The target was flavodoxin, with this sequence: MTFKKPASLIVASEKGNTLGILHYLEDKDFEFTERITKFRGTDEIQRALDYADIVVLGVSTYSTTYQQEPEFPKQIARFQETLESIEGKQVILFGSGRSEYPLFCGALDYLESVLKEKNTILAKYKFEGYPRETQKKEFAKLVKEHIYANN

The starting minibinder was: MELITPEEYREKMKEATKELLSQGVSEDDVAEFLKIFGGPSDRDVREMTKDGAEFLFNDLFNYVKKDMARQ

The two are predicted to dock like this:
């Protein structure tokens, strides 16, 4: 028996690379879809989180430091409290980075470390630059397998 | 699987600007949306397929429509 879990998509992508991996996912797969940036986003993010069993959260990693530890992505700092308060959810993390920087996709590693205490991390999907077609299809399959899980 | 050039991407940005203005979006809002969503580097664009670029611009238009409806 196939069952659909309520899912919300929240994406921070200011260059389009992280957004690009969503090509084969559809609006109907999600109860809520939000785009957030340094300057834009909605105060309704908490509502999207409240309705979801699965939170699909995408963030790009832009290297502006050579730190030895991951940190919260500065581009969405105004949402840090809300995003770090997630609890009782199943979470899929995804995002683009560049391996020539010290912490490849370090924003995802940071978010995993914070969220795993109160949530279940289903996946952490890292990719480099603009995603290949095989990666777009692989990610869509990964997300749909969790949303439309069989019993 | 046909890649888009940076020049073709910049032409799509110009077309997107004209389209948003024609829909009644203010010049200031158009500039802000395009700055936020449509700023890949030439390096990133050279990795992008034409279908991928079309997806990104459609996502921009959908986001702008949704954002403007909230006002």
């Amino acid at each position: 028996m196939t069952f659909k879990k309520p899912a919300s998509l929240i994406v921070a992508s200011e260059k389009g690379n992280t957004l690009g991996i969503l090509h084969y996912l559809e609006d109907k797969d999600f109860e809520f879809t939000e785009r957030i940036t340094k300057f834009r986003g909605t105060d309704e993010i908490q509502r999207a989180l409240d309705y979801a069993d699965i939170v699909v959260l995408g963030v790009s990693t832009y290297s502006t430091t050579y730190q030895q530890e991951p940190e919260f992505p500065k581009q969405i700092a105004r949402f840090q409290e809300t995003l770090e308060s997630i609890e009782g959810k199943q979470v899929i993390l995804f995002g683009s980075g560049r391996s020539e920087y010290p912490l490849f996709c370090g924003a995802l590693d940071y978010l995993e470390s914070v969220l795993k205490e109160k949530n279940t991390i289903l996946a952490k999907y890292k990719f480099e630059g603009y995603p290949r077609e095989t990666q777009k299809k692989e990610f869509a399959k990964l997300v749909k397998e969790h949303i439309y899980a069989n019993n | 699987m046909e890649l888009i050039t940076p020049e073709e991407y910049r032409e799509k940005m110009k077309e997107a600007t004209k389209e948003l203005l024609s829909q009644g979006v203010s010049e200031d809002d158009v500039a802000e949306f395009l700055k936020i969503f449509g700023g890949p580097s030439d390096r990133d664009v050279r990795e992008m397929t034409k279908d991928g670029a079309e997806f990104l611009f459609n996502d921009l238009f959908n986001y702008v429509k949704k954002d403007m409806a909230r006002q």

All structures and changes in binding described here were predicted by computation, and none was confirmed by measurement.

## Step 1: F55E

The F55E variant was predicted to form a far weaker complex than its parent, the best design so far. In the parent, Phe55 on binder helix 4 lay against target Leu22 and His23. With glutamate, the binder could not be placed reliably. A flat ring probably suited this helical surface better than a flexible, charged side chain, and Phe55 stayed.

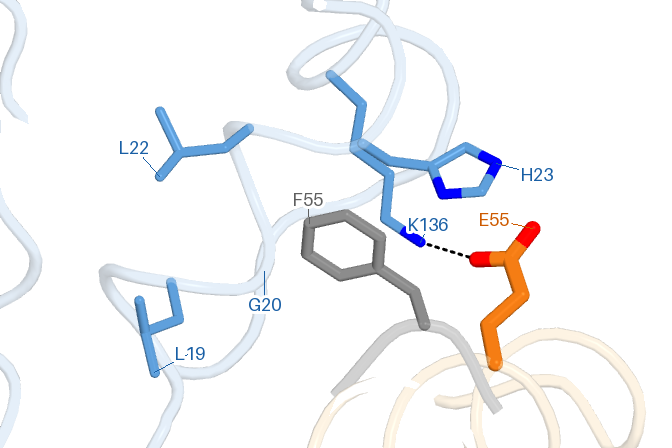
F55E, with the old side chain in gray, the new one in orange, and target residues including Leu22 and His23 in blue. The close-ups each come from a single predicted structure, whose polar contacts are dashed; some don't hold up in repeat predictions, and the text doesn't count them.

## Step 2: E47N

E47N left predicted binding about where it was. Glu47 on binder helix 3 had formed a salt bridge with target Arg98 and a hydrogen bond to the backbone of target Tyr130. Asparagine only grazed Tyr130, but binder Asp44 picked up a hydrogen bond to that backbone and packed against target Gly129 and Tyr130, which may have compensated. The parent was retained.

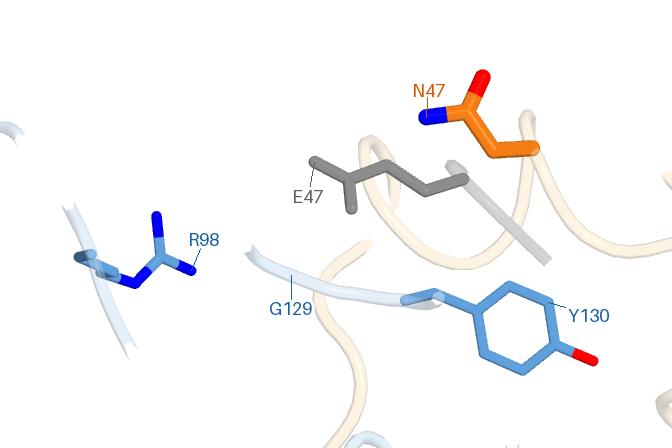
E47N beside target Arg98, Gly129 and Tyr130.

## Step 3: E47D

The E47D variant was expected to bind about as well as the parent. Aspartate kept the charge but, being shorter, lost the bridge to target Arg98 and only brushed target Tyr130 and Arg132. Both replacements thus suggested that the polar contacts of binder Glu47 were dispensable. Neither was carried forward.

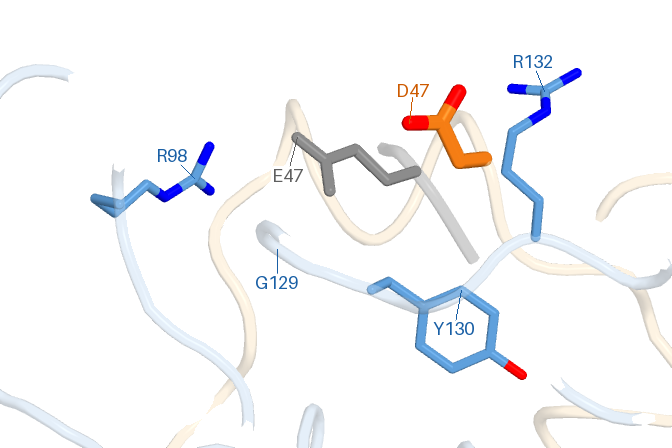
E47D with target Arg98, Tyr130 and Arg132.

## Step 4: R43K and G52N

With R43K and G52N, the binder was predicted to bind far less strongly. Lysine on helix 3 lost the salt bridge from binder Arg43 to target Glu100 and the packing on target Arg98, yet stayed near that arginine's positive charge. On helix 4, binder Asn52 packed against target Tyr130 and hydrogen-bonded to target Glu133 and Lys136, where glycine had made little contact. Added contacts were therefore no guarantee of improvement. The two effects could not be separated, and the pair was dropped.

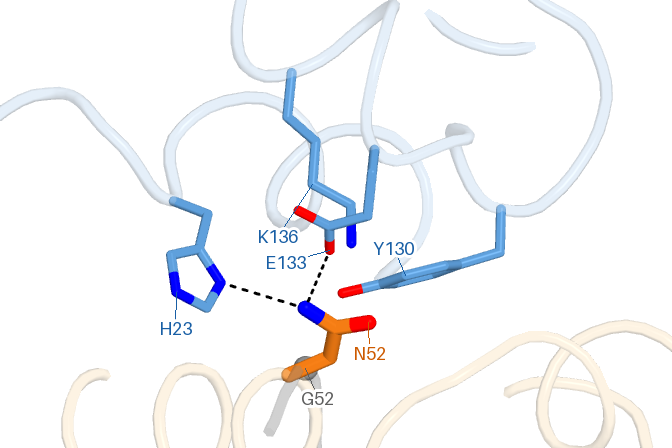
G52N among target His23, Tyr130, Glu133 and Lys136.

## Step 5: F33H

According to the prediction, the F33H variant bound much like the parent. Neither ring at this position on binder helix 2 made a lasting contact with the target, which plausibly explained the indifference. Phe33 remained.

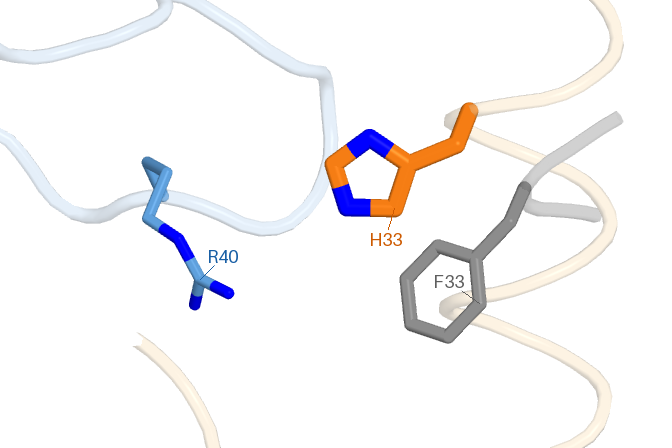
F33H with target Arg40.

## Step 6: I36R and F55L

The complex carrying I36R and F55L was modelled as much less tight than the parent's. Binder Ile36 on helix 2 had rested on target Thr37, and binder Phe55 on target Leu22 and His23; the variant had no dependable bound arrangement. Arginine may have been unwelcome near target Lys38 and Arg40, or leucine a poor substitute for the ring. Neither replacement was kept.

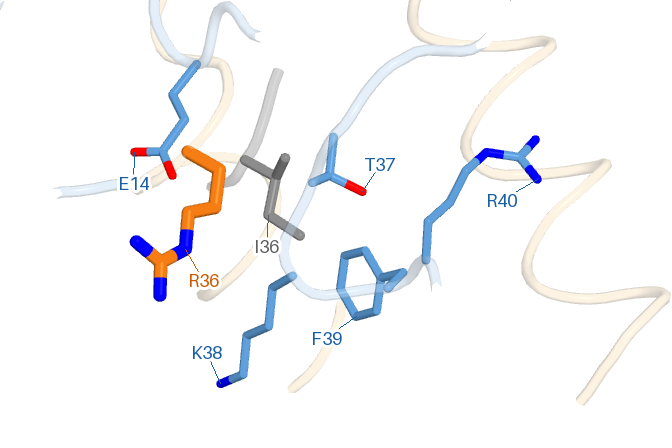
I36R near target Thr37, Lys38, Phe39 and Arg40.

## Step 7: D51T and F55N

D51T and F55N together severely impaired predicted binding. Again the binder's placement was too uncertain to read new contacts. Binder Asp51 had only skimmed target His23, so loss of the Phe55 ring was the likelier cause, in line with step 1, although this pair did not isolate it. The parent stood.

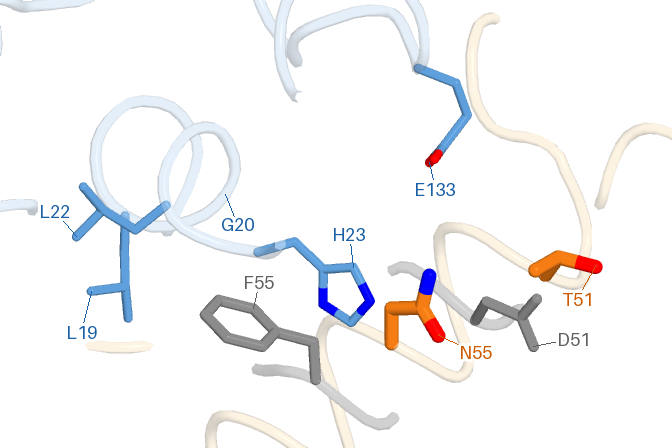
F55N and D51T with target Leu22, His23 and Glu133.

## Step 8: Y63D and R70K

The variant with Y63D and R70K was expected to bind less avidly than the parent. On binder helix 4, Asp63 still packed on target Arg35, as tyrosine had, and added a salt bridge to target Arg40. In the binder's tail, Lys70 paired with target Glu44 in place of Glu34 but came near the like charge of Arg40. Farther off, binder Arg43 lost its packing on target Arg98 and its bridge to Glu100. The costs apparently outweighed the gains, and both replacements were set aside.

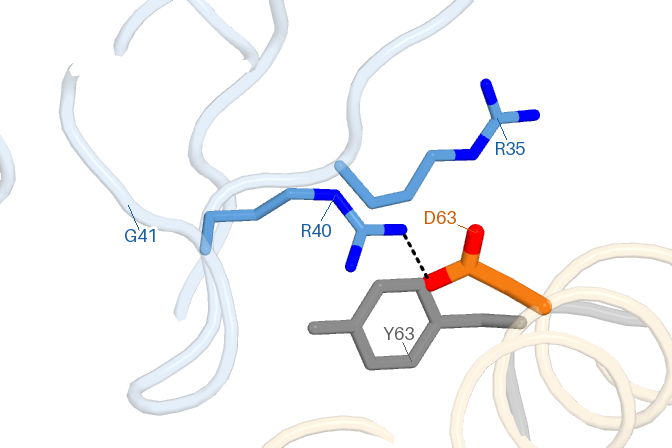
Y63D beside target Arg35, Arg40 and Gly41.

## Step 9: Y63R

Edited by Y63R, the binder was predicted to bind less strongly. Packing on target Arg35 gave way to a glancing contact with target Thr37. A positive side chain probably fitted poorly near target Arg35 and Arg40, and the replacement was not kept.

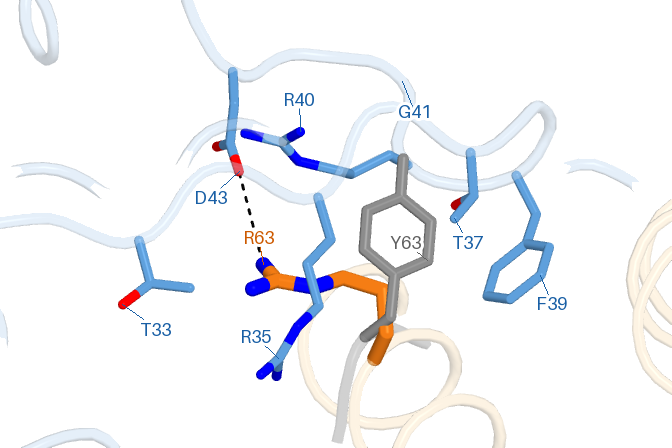
Y63R with target Arg35, Thr37 and Arg40.

## Step 10: M48A

By the prediction, the M48A variant bound far worse than the parent. Met48, in the loop between binder helices 3 and 4, had leaned on target Tyr130. Alanine made no persistent contact, and the binder shifted on the target. The long nonpolar side chain seemed to act as an anchor, and it was retained.

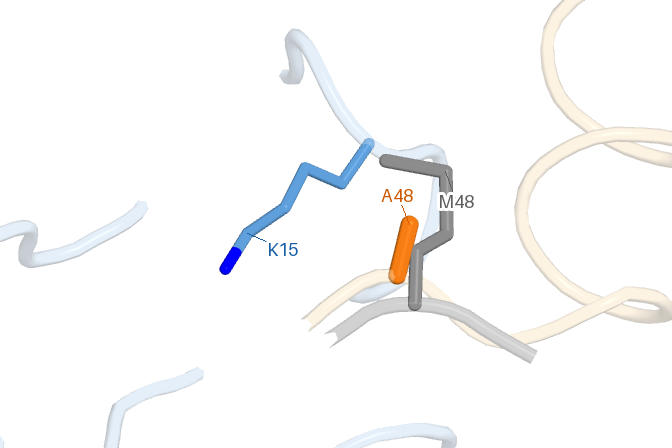
M48A with target Lys15, the old binder laid onto the new pose.

## Step 11: D44W

The D44W complex was computed to be far weaker than the parent's. Asp44 on binder helix 3 had hydrogen-bonded to target Asn17 and formed a salt bridge with target Arg98. Tryptophan gave up both and lay against target Gly129 and Tyr130. Bulk apparently could not replace a small acid at this polar site, so Asp44 stayed.

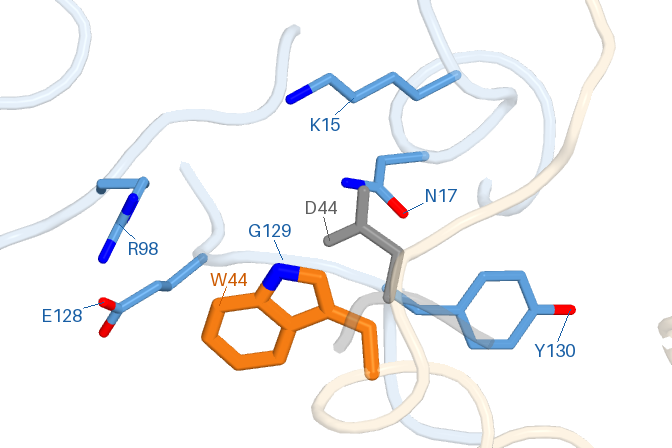
D44W among target Asn17, Arg98, Gly129 and Tyr130.

## Step 12: P40Q

P40Q improved predicted binding. Pro40, in the loop after binder helix 2, had simply rested on target Lys15. Glutamine hydrogen-bonded to the Lys15 backbone, including a backbone-to-backbone bond, packed on target Gly16 and hydrogen-bonded to target Asn17. Binder Ile36 also gained a backbone bond with Gly16. Proline lacks an amide hydrogen and restricts the chain, so replacing it probably helped the two loops pair. This variant became the parent.

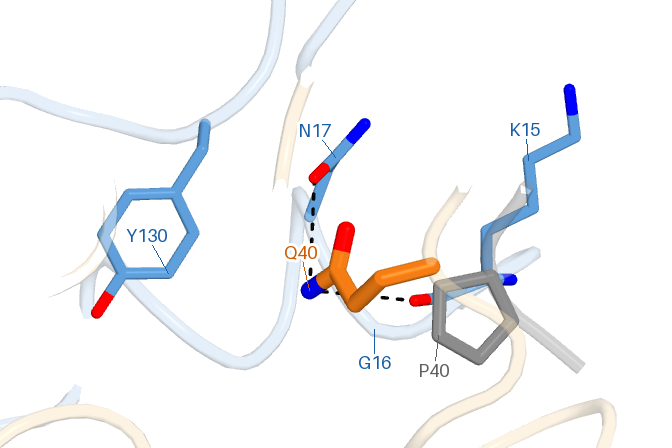
P40Q beside target Lys15, Gly16 and Asn17.

## Step 13: F55H

The F55H variant was expected to bind about as well as the new parent. Histidine lost the contact with target Leu22 but still packed on target His23 and hydrogen-bonded to its backbone. Of the replacements at binder position 55, only this one preserved an aromatic ring, suggesting that ring shape mattered more than hydrophobicity alone. It was not carried forward.

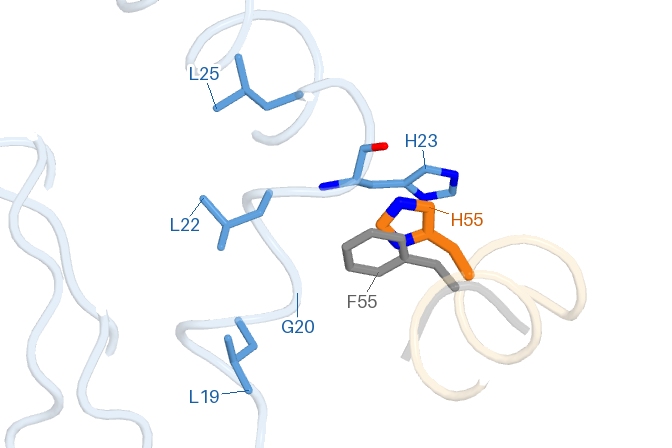
F55H with target Leu19, Leu22 and His23.

## Step 14: D59E and Y63T

With D59E and Y63T, the binder was predicted to bind more strongly. On binder helix 4, the longer Glu59 kept the salt bridge to target Arg35 and added packing against it. Binder Tyr63 had by now been contacting target Arg35, Thr37 and Arg40, whereas threonine only brushed the first two. Binder Lys66 gained a bridge to target Glu34, despite nearing the like charge of Arg40, and binder Asp67 gained a hydrogen bond to target Thr37. The longer acid and smaller neighbor may have let the helix settle better, though neither could be credited alone. Both joined P40Q in the parent.

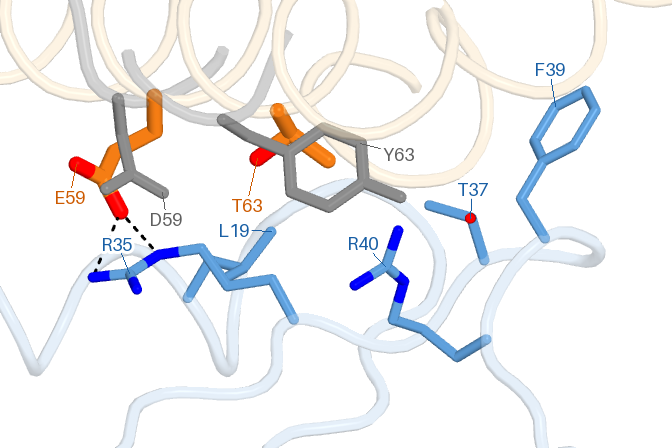
Y63T and D59E with target Arg35, Thr37 and Arg40.

## Step 15: F33Y

The prediction put F33Y about level with the parent. In this parent, binder Phe33 lay against target Thr37 and Phe39, and tyrosine did the same. The added hydroxyl seemed to offer little, so Phe33 stayed.

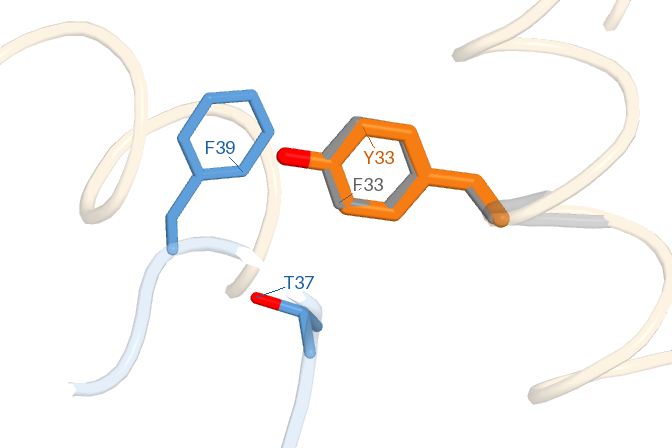
F33Y beside target Thr37 and Phe39.

## Step 16: G52Y

The G52Y complex was modelled as far less tight than the parent's. Unlike glycine, tyrosine packed on target Gly20, His23 and Tyr130 and hydrogen-bonded to the Gly20 backbone. However, binder Gly39 and Gln40 lost their backbone-to-backbone bonds with target Lys15. A side chain here may have wedged the partners apart, which would also fit step 4. Gly52 was kept.

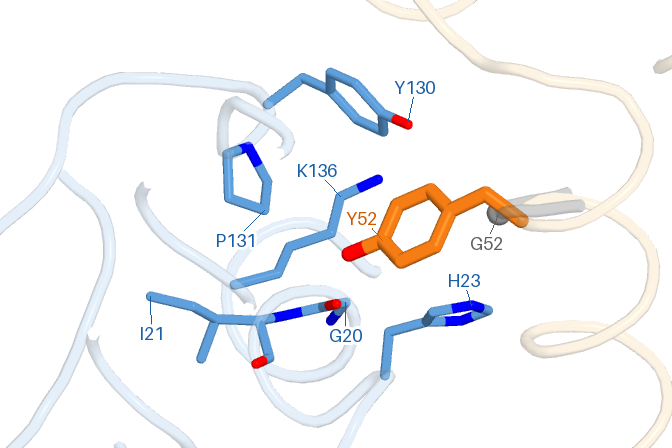
G52Y among target Gly20, His23 and Tyr130.

## Step 17: R43M

R43M hardly moved predicted binding. Methionine gave up the bridge to target Glu100 and scarcely reached target Arg98, but it also removed a positive charge beside that arginine. These effects may have cancelled, whereas lysine in step 4 had lost the bridge and kept the repulsion. The parent was unchanged.

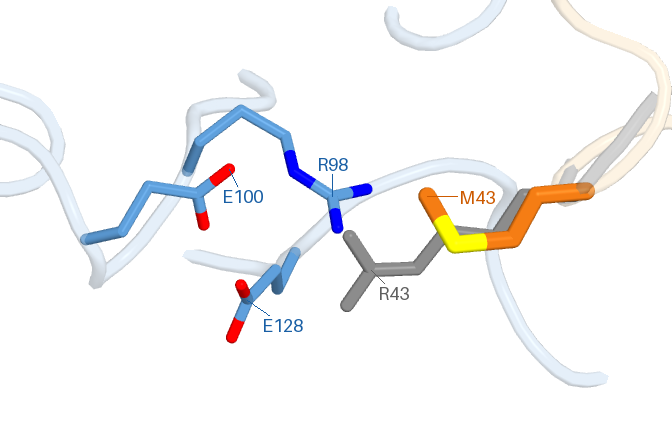
R43M with target Arg98, Glu100 and Glu128.

## Step 18: M13K

The M13K variant was expected to bind more avidly than the parent. Neither residue at this position on binder helix 1 made steady contact with the target, and binder Gln71 lost its packing on target Phe39. The contacts did not explain the gain. M13K was carried forward.

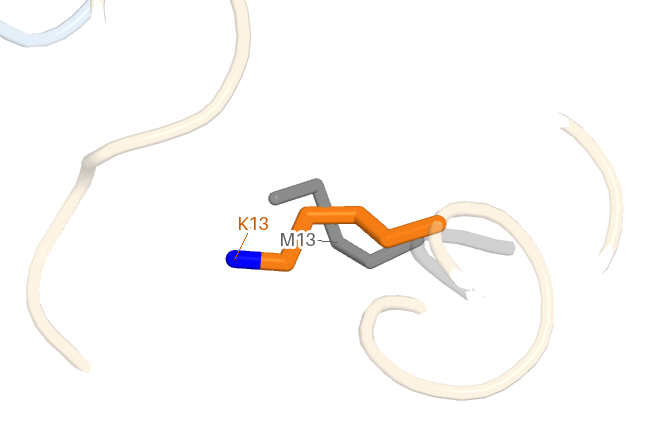
M13K, with no target residue close enough to be drawn.

## The final design and the target's preferences

The best design combined M13K, P40Q, D59E and Y63T. It ranked far above the start in predicted binding, with a confidently modelled interface.

Its sequence was: MELITPEEYREKKKEATKELLSQGVSEDDVAEFLKIFGGQSDRDVREMTKDGAEFLFNELFNTVKKDMARQ

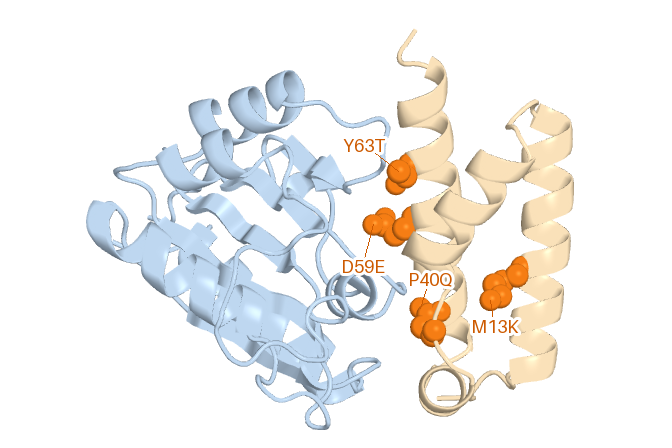
The final complex, with the target in pale blue, the binder in pale orange and the side chains that differ from the start as orange spheres.

The predictions favored an aromatic ring at binder position 55 against target His23, a long nonpolar side chain at 48 against target Tyr130, and a small acid at 44 between target Asn17 and Arg98. They preferred glutamine to proline at binder position 40, in a loop pairing with the backbone of target Lys15. Facing target Arg35, they favored binder Glu59 and Thr63 as a pair. Binder Lys13 was also preferred, for no visible reason, while positions 33 and 47 tolerated the replacements tried and 43 accepted methionine.

The predictions argued against losing the binder's ring at 55, shortening 48, adding bulk at 44 or in place of Gly52, and putting arginine at 63, near the target's own arginines.